Nanobody replacements against a Methylobacterium DUF6894 protein

The target was a DUF6894 domain-containing protein from Methylobacterium.

Target sequence: MSRYFFDVDDDGVVQDDQGVELINLHLARNYAVRVAQDCASRHLSEGRNRSVAVSVRDPAGRRILKISLTCVIEDGASAHPLPR

Starting nanobody, numbered sequentially along the chain: EVQLVESGGGLVQPGGSLRLSCAASGFTLDSYAMAWFRQAPGKEREGVSGISSYFDVTYYADSVKGRFTISSDNAKNTVYLQMNSLRPEDTAVYYCARSPRAYLIRLKPEYYDYWGKGTLVTVSS

Predicted structure:
Amino acid sequence: MSRYFFDVDDDGVVQDDQGVELINLHLARNYAVRVAQDCASRHLSEGRNRSVAVSVRDPAGRRILKISLTCVIEDGASAHPLPR
Amino acid sequence: EVQLVESGGGLVQPGGSLRLSCAASGFTLDSYAMAWFRQAPGKEREGVSGISSYFDVTYYADSVKGRFTISSDNAKNTVYLQMNSLRPEDTAVYYCARSPRAYLIRLKPEYYDYWGKGTLVTVSS
């Protein structure tokens, strides 16, 4: 068990001063990925280009990894038109 | 309509146990973080424990860790707080609260958008 801190940047940064107790770094990575996915899925329904970042810090305050997801929705007008 | 209804409060002797329930309606537990807060007379509301069933994580304030257990039953849409080894300083009104994000289990009241009316727990000889 170790305590990991998850700072979420999703239309503003929410810093984590509390932490989550997880068994190891592998589970902390999986948790961070799942949080980023959850945030990104909300942005798809809003139809905006968005980036989400989740930074994982250890108890010493060092960032040990960062998950970034970027959602880009391209208008059909910017793609090659289909023949009529 | 979102509603949170706490129950299970009462009078108990020091060292006793109580189980609080928070029945949720108007939403499903698996999309939100849930927490218990408490407010003793003359004190500010403080966080007790949080749970996100979606992420399968829990959190406990240091003052209750090892004595209290938060859990959920998603089929009943209900959150529980099992309180063991109760002390007089645990006397408070206990509130159930919902956070708008499943990952946001931080025990700061400003992160919670819906609150129950509370249930009174009194720990006294």

All structures and effects on binding described here came from computation, not experiment.

Predicted affinity after S52N/F55M/R101Q stood far below that of the starting design, which remained the working design. The variant had no reliable pose. In CDR2, F55 had packed against target helix residues Y31, R34 and V35, while S52 had no steady contact. In CDR3, R101 had formed salt bridges with target D10 and D38, which neutral glutamine could not reproduce, though its share of the loss was not isolated.

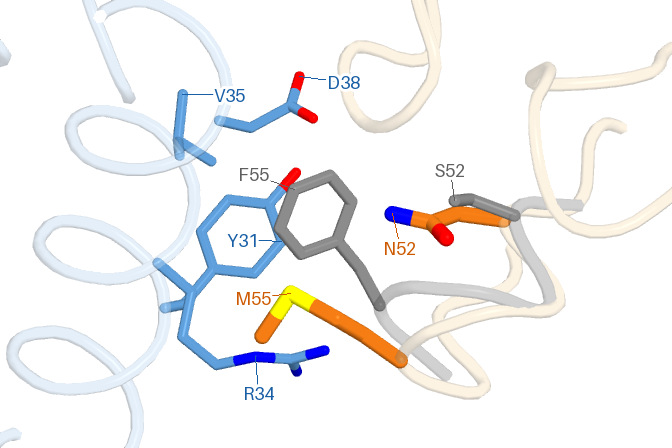
F55M and S52N overlaid on the earlier pose near target Y31, R34, V35 and D38, with old side chains gray, new ones orange and target residues blue. Throughout, dashed lines are the polar contacts of just the one model drawn; some don't hold up in repeat predictions, and the text doesn't count them.

L29S/A102K was predicted to be favorable for binding and became the working design. Position 29, in CDR1, made no steady contact before or after. In CDR3, K102 gained a backbone hydrogen bond to target D38, where alanine had none, and its positive charge may have suited that acidic neighbor. The pose also shifted: binder Y59 gained a hydrogen bond to target D16, and binder F55 reached target L27 while leaving V35. The gain may therefore have come from the new seating as a whole.

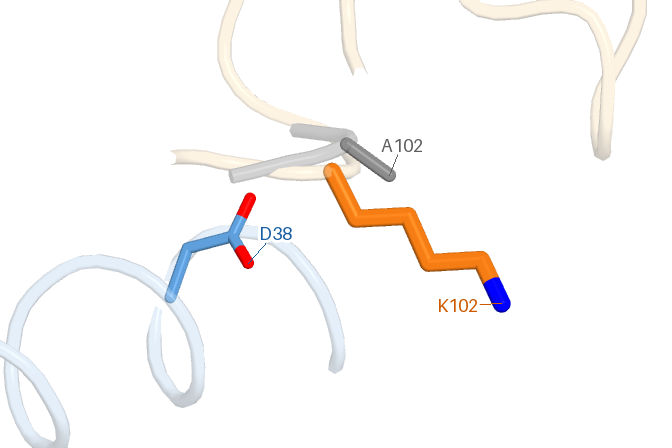
A102K beside target D38, with the old binder overlaid on the new pose.

With F55M/T58L/Y59T, all in CDR2, modelled binding improved, and the replacements were carried forward. M55 gave up the phenylalanine's packing on target L27, N30, Y31 and R34, and position 58 stayed peripheral. T59 traded the tyrosine's contacts with target D16, Q18 and V20 for a hydrogen bond to the backbone of target G19. Framework residues D62 and K65 gained salt bridges with target R3 and E21, respectively, which may have outweighed the lost packing.

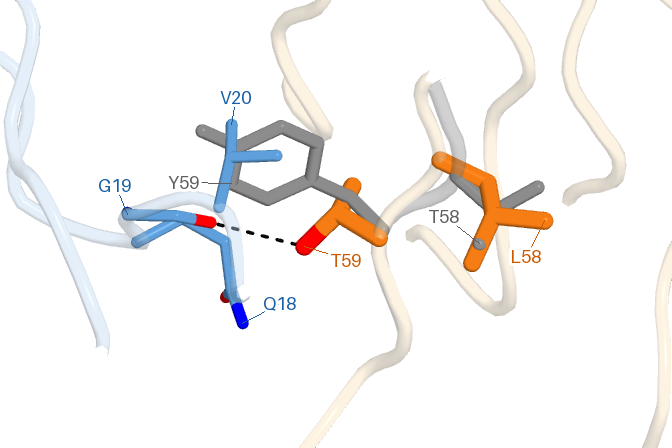
Y59T and T58L near target Q18, G19 and V20, with the old binder overlaid on the new pose.

After A33V/S52N/T59Y, the binder showed a predicted gain in affinity, and this variant became the working design. V33, in CDR1, made no steady contact, and N52 only grazed target Y31, as serine had. The restored Y59 hydrogen-bonded to target D16 and lay across D16, Q18, G19 and V20, suggesting that a broad ring with a polar tip suited this loop. Binder M55 now packed on target N30 and Y31, while binder Y54 gave up packing there and hydrogen-bonded to target R34. With both S52N and F55M now accommodated, R101Q looked a likelier cause of the first variant's loss, although the background differed.

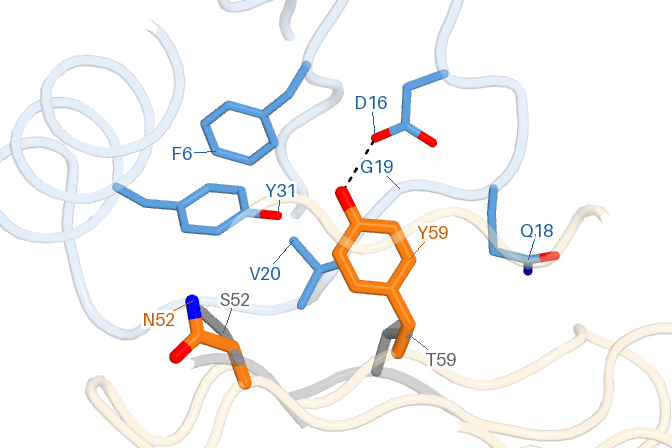
T59Y and S52N with target D16, Q18, G19, V20 and Y31.

Computed affinity after L58I/R101Q/Y111E fell far below that of the working design. Position 58 still only brushed target V20, and E111 lost the tyrosine's faint contact with target V14. Q101 removed a like-charge approach to target R42, but perhaps also a longer-range attraction to nearby acidic residues. Framework residues Y60 and D62 lost their hydrogen bonds to target Q18. The variant was dropped.

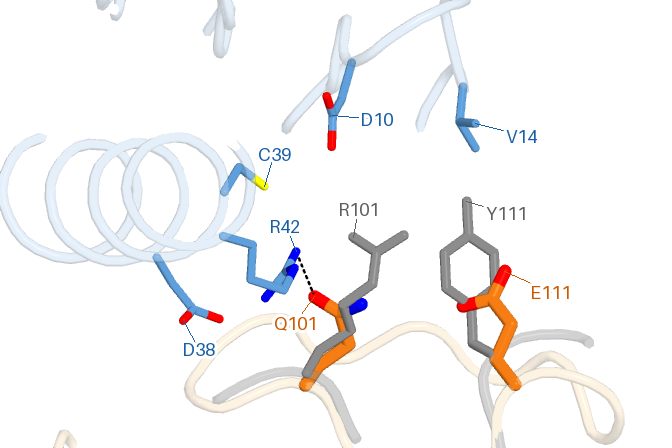
R101Q and Y111E near target D10, V14, D38 and R42.

L104F/R106T, both in CDR3, was predicted to be strongly unfavorable, gave no dependable pose and was discarded. L104 had packed on target V8 and V35, between strand and helix. R106 had hydrogen-bonded to the backbone of target F6 and V14 and rested against D16. Threonine was probably too short to bridge those backbone groups.

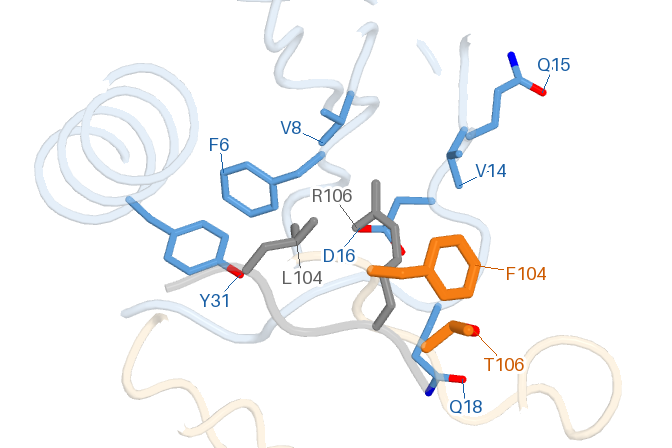
R106T and L104F near target F6, V8, V14 and D16.

With Y54F/Y103F/L104D, modelled binding weakened sharply, and the working design was kept. No pose could be trusted. Y54 had hydrogen-bonded to target R34, and phenylalanine lacked its hydroxyl. Y103 had packed on target R34 and D38. Aspartate at 104 would have put a charge against hydrophobic target V8 and V35, a plausible further penalty.

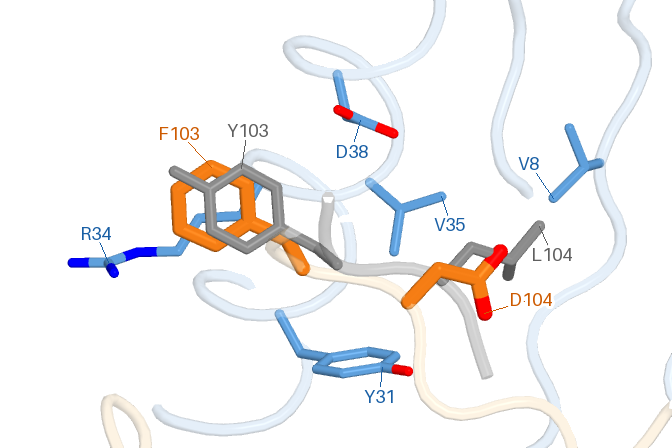
Y103F and L104D near target V8, R34, V35 and D38.

After K102L/R106I/L107F, the binder showed a large predicted loss in affinity and no settled pose, so the variant was set aside. It removed two positive CDR3 side chains that had lain against target D38 and D16, and isoleucine could not supply arginine's hydrogen bonds. It also put a bulkier ring where L107 had packed on target Q18.

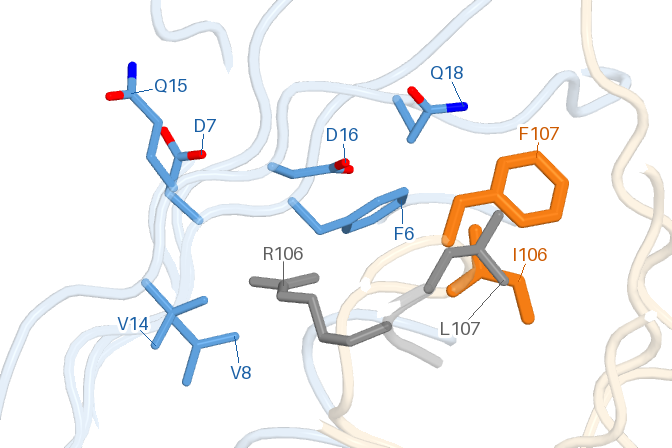
R106I and L107F near target F6, V14, D16 and Q18.

Predicted affinity after Y54W/Y59F/I105N lay far below that of the working design, which stayed in place. The pose was unresolved. Both tyrosines had formed hydrogen bonds, Y54 to target R34 and Y59 to target D16, and both hydroxyls were now gone. I105 had bonded to target Y31 through its backbone, so any cost of asparagine was probably indirect.

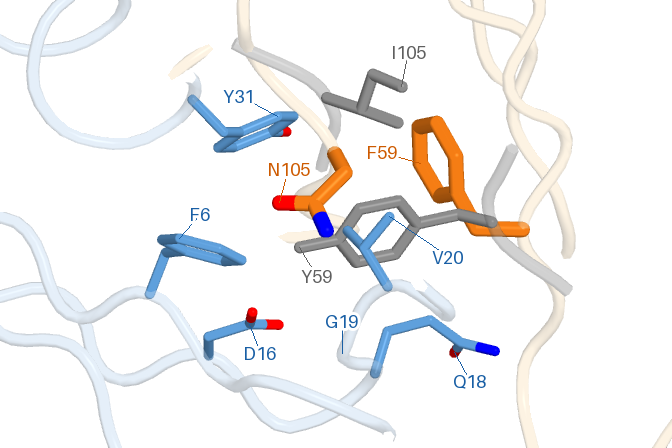
Y59F and I105N near target D16, Q18, V20 and Y31.

M55F/R101Q/K102S was computed to be highly unfavorable and was not kept. F55 retained methionine's packing on the target helix and added target L27, while S102 kept the backbone bond to target D38 but no longer packed on it. Q101 made only glancing contacts. The loss of two positive charges near target D38 may have mattered, as may the broken salt bridge between binder D62 and target R3.

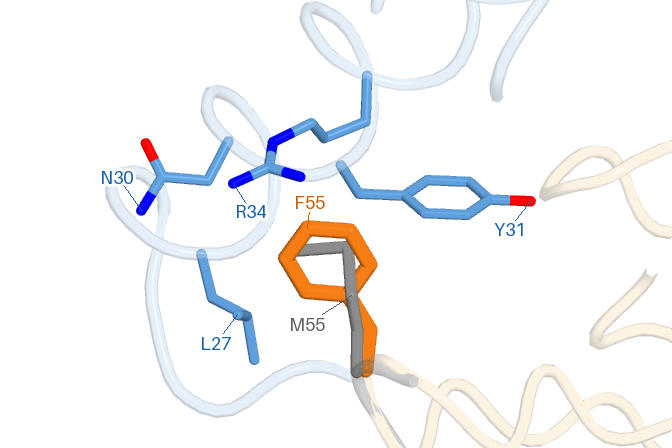
M55F against target L27, N30, Y31 and R34.

With K102F/I105L/L107I, predicted binding weakened greatly, no credible pose emerged, and the working design stood. Phenylalanine replaced the lysine lying against target D38 with an uncharged ring. The other replacements were conservative, but they altered side-chain branching where CDR3 met target Y31 and Q18, and could have changed the loop's shape.

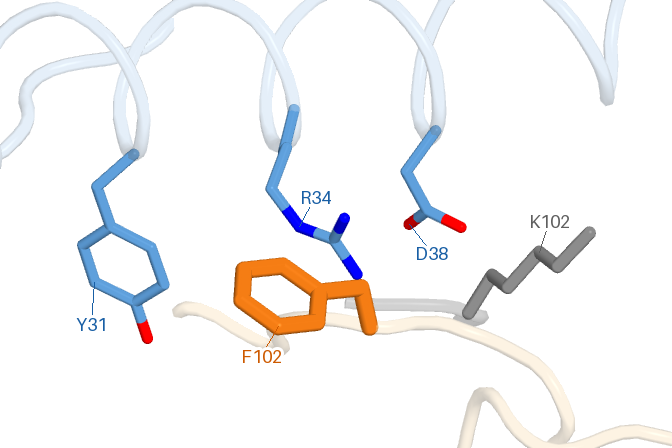
K102F near target Y31, R34 and D38.

After N52T/Y59E/R106H, the binder showed a steep modelled loss in affinity, lacked a reliable pose and was dropped. N52 had scarcely touched the target. Y59 and R106, however, had both contacted target D16. Glutamate would have brought a like charge toward that aspartate, while shorter, mostly neutral histidine was probably a poor stand-in for arginine.

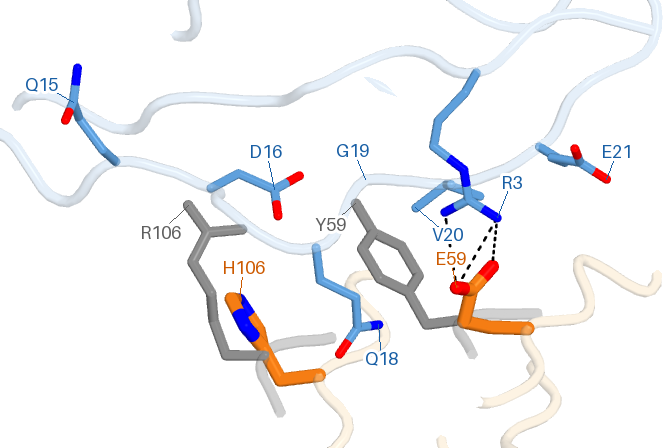
Y59E and R106H near target D16, Q18, G19 and V20.

Computed affinity after V57Y/K102V was far below that of the working design, and neither replacement was kept. V57, in CDR2, had fitted among target V20, L22 and Y31. Tyrosine left the first two and lay on target Y31 and R34, while binder Y54 lost its hold on R34, suggesting crowding. V102 retained only the backbone bond to target D38. New bonds to that residue from the backbone of binder Y103 and L104 did not compensate.

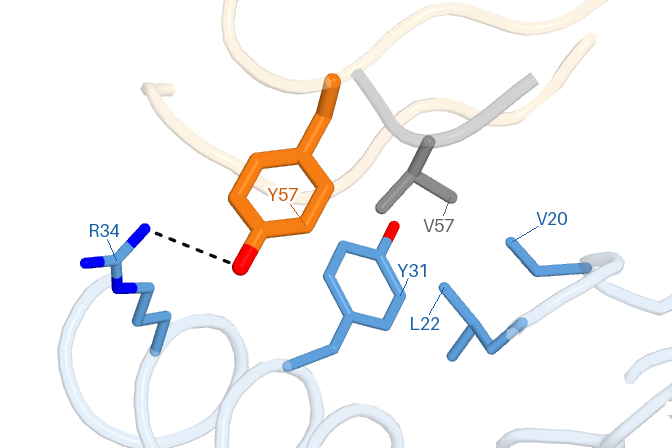
V57Y among target V20, L22, Y31 and R34.

Y54R/R106S was predicted to be very unfavorable and was rejected, with no convincing pose. Arginine at 54 would have faced the like-charged target R34, where tyrosine had packed and hydrogen-bonded. Serine at 106 probably could not span the backbone of target F6 and V14.

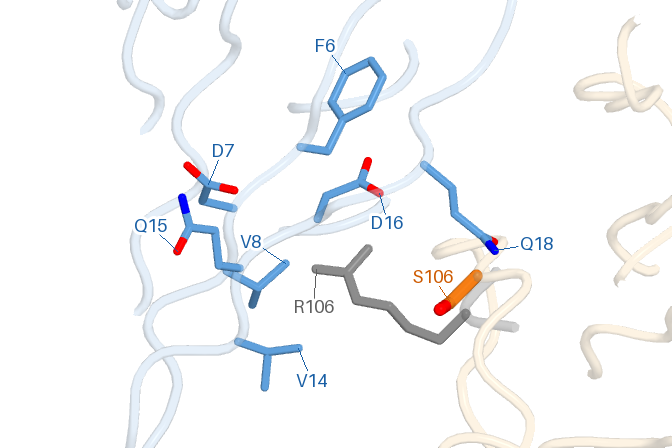
R106S near target F6, V14 and D16.

With N52I/R101Y/R106K, modelled binding dropped steeply and the pose became uncertain, leaving the working design unchanged. Isoleucine replaced a polar residue at the edge of target Y31, and tyrosine removed the charge at 101. Lysine preserved the charge at 106 but lacked arginine's broad hydrogen-bonding head. This hinted that charge alone was insufficient there, though the other replacements could have caused the loss.

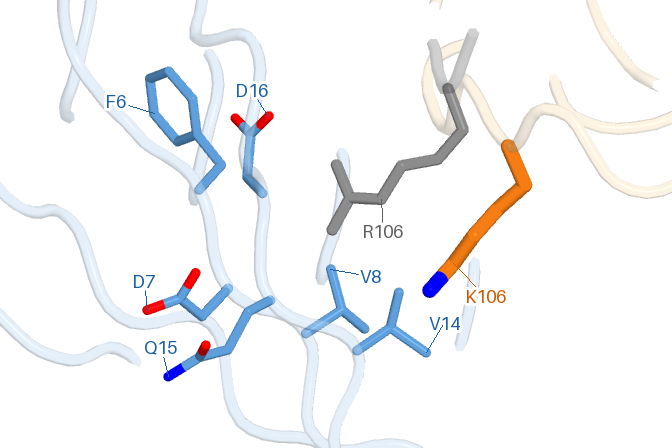
R106K near target F6, V14 and D16.

After L58Q/L104R/R106T, the binder showed a large computed loss in affinity, and the variant was discarded. Q58 stayed peripheral. R104 took over part of the old arginine's role, bonding to the backbone of target F6 and forming a salt bridge with D16, while T106 hydrogen-bonded to target Q18. However, the packing on target V8 and the bond to target V14 were gone, so relocating the arginine apparently left both sites less well served.

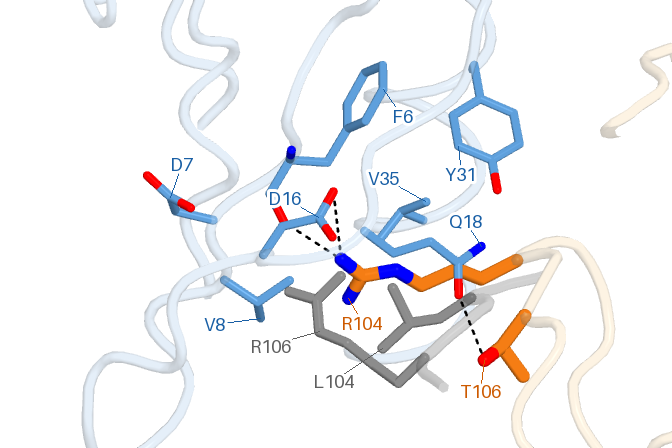
L104R and R106T with target F6, V8, D16, Q18 and V35.

Predicted affinity after Y59L/I105M stood far below that of the working design, which was retained. M105 preserved the backbone bond to target Y31. L59 still packed on target Q18 and V20 but lost G19 and the hydrogen bond to D16. Binder D62 and L107 also lost contact with target Q18, consistent with a looser grip on that loop.

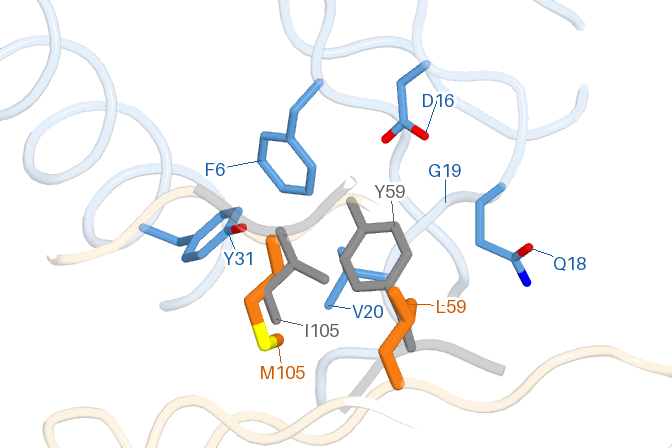
Y59L and I105M with target D16, Q18, V20 and Y31.

L58T/R101S/Y103F was modelled as strongly unfavorable and was not adopted. T58 barely reached target V20, and S101 only skimmed target D38 and R42. F103 kept the tyrosine's contacts and added target V35. These local changes explained little, but the charge at 101 was again missing, and binder Y60 and D62 again lost their bonds to target Q18.

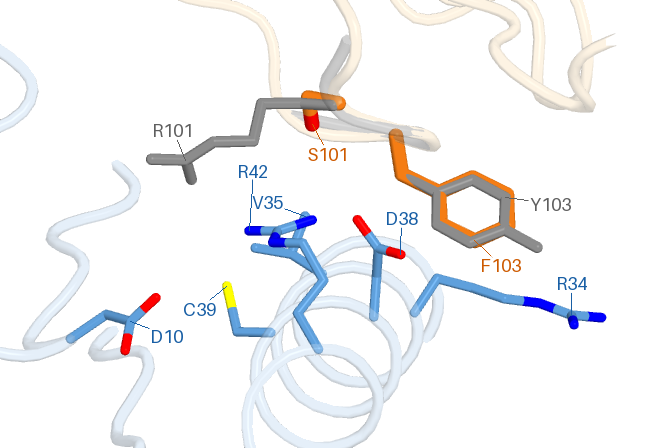
Y103F and R101S near target R34, V35, D38 and R42.

With L58Y/L104W, predicted binding weakened plainly, and the working design was kept. Y58 remained marginal, near target V20 and E21. W104 kept leucine's packing on target V8 and V35, reached V14 and C39, and gained a backbone bond to D38. Yet binder K102 stopped packing on target D38, and the framework bonds to target Q18 were lost. The larger ring may have filled its site at the expense of the overall fit.

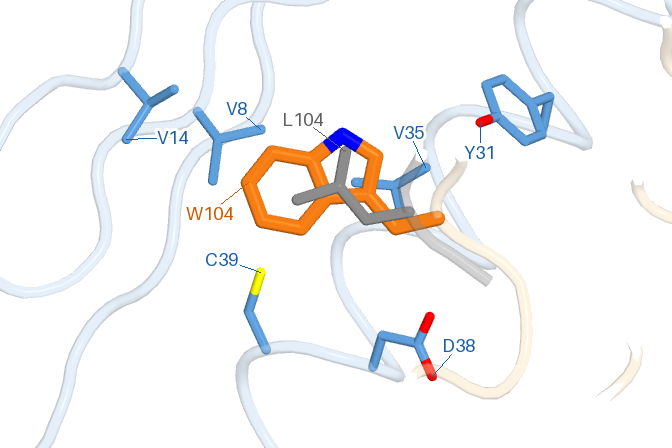
L104W among target V8, V14, V35, D38 and C39.

The best design overall came from the fourth variant and differed from the start by L29S/A33V/S52N/F55M/T58L/A102K. It had a confidently modelled interface and far better predicted binding than the starting nanobody.

Final sequence: EVQLVESGGGLVQPGGSLRLSCAASGFTSDSYVMAWFRQAPGKEREGVSGINSYMDVLYYADSVKGRFTISSDNAKNTVYLQMNSLRPEDTAVYYCARSPRKYLIRLKPEYYDYWGKGTLVTVSS

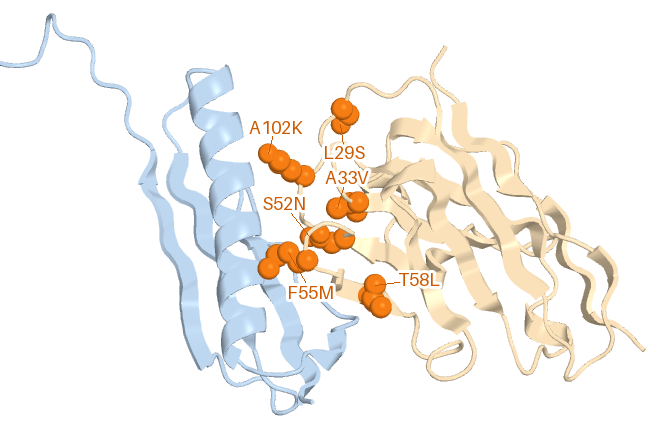
The final complex, with the target pale blue, the binder pale orange and side chains that differ from the start as orange spheres.

The predictions favored a binder that held both the target's helix and its V14–G19 loop, although no replacement was tested alone. Along the helix, they favored tyrosine at binder position 54 against target R34, methionine at 55 against N30 and Y31, and a ring at 103 against R34 and D38. Modest hydrophobic side chains suited the sites between helix and strands, with binder V57 on target V20 and L22 and binder L104 on target V8 and V35. At the loop, the preferred residues were binder Y59, bonded to target D16, and binder R106, reaching the backbone of target F6 and V14. Positive side chains were favored at binder positions 101 and 102, despite nearby target R42. The framework contributed through binder Y60 and D62 at target Q18 and through salt bridges to target R3 and E21. The changes to avoid, on these predictions, were replacing R101, K102 or R106, adding bulk at 57 or 104, placing charge at 104, and gaining local contacts at the cost of the bonds to target Q18.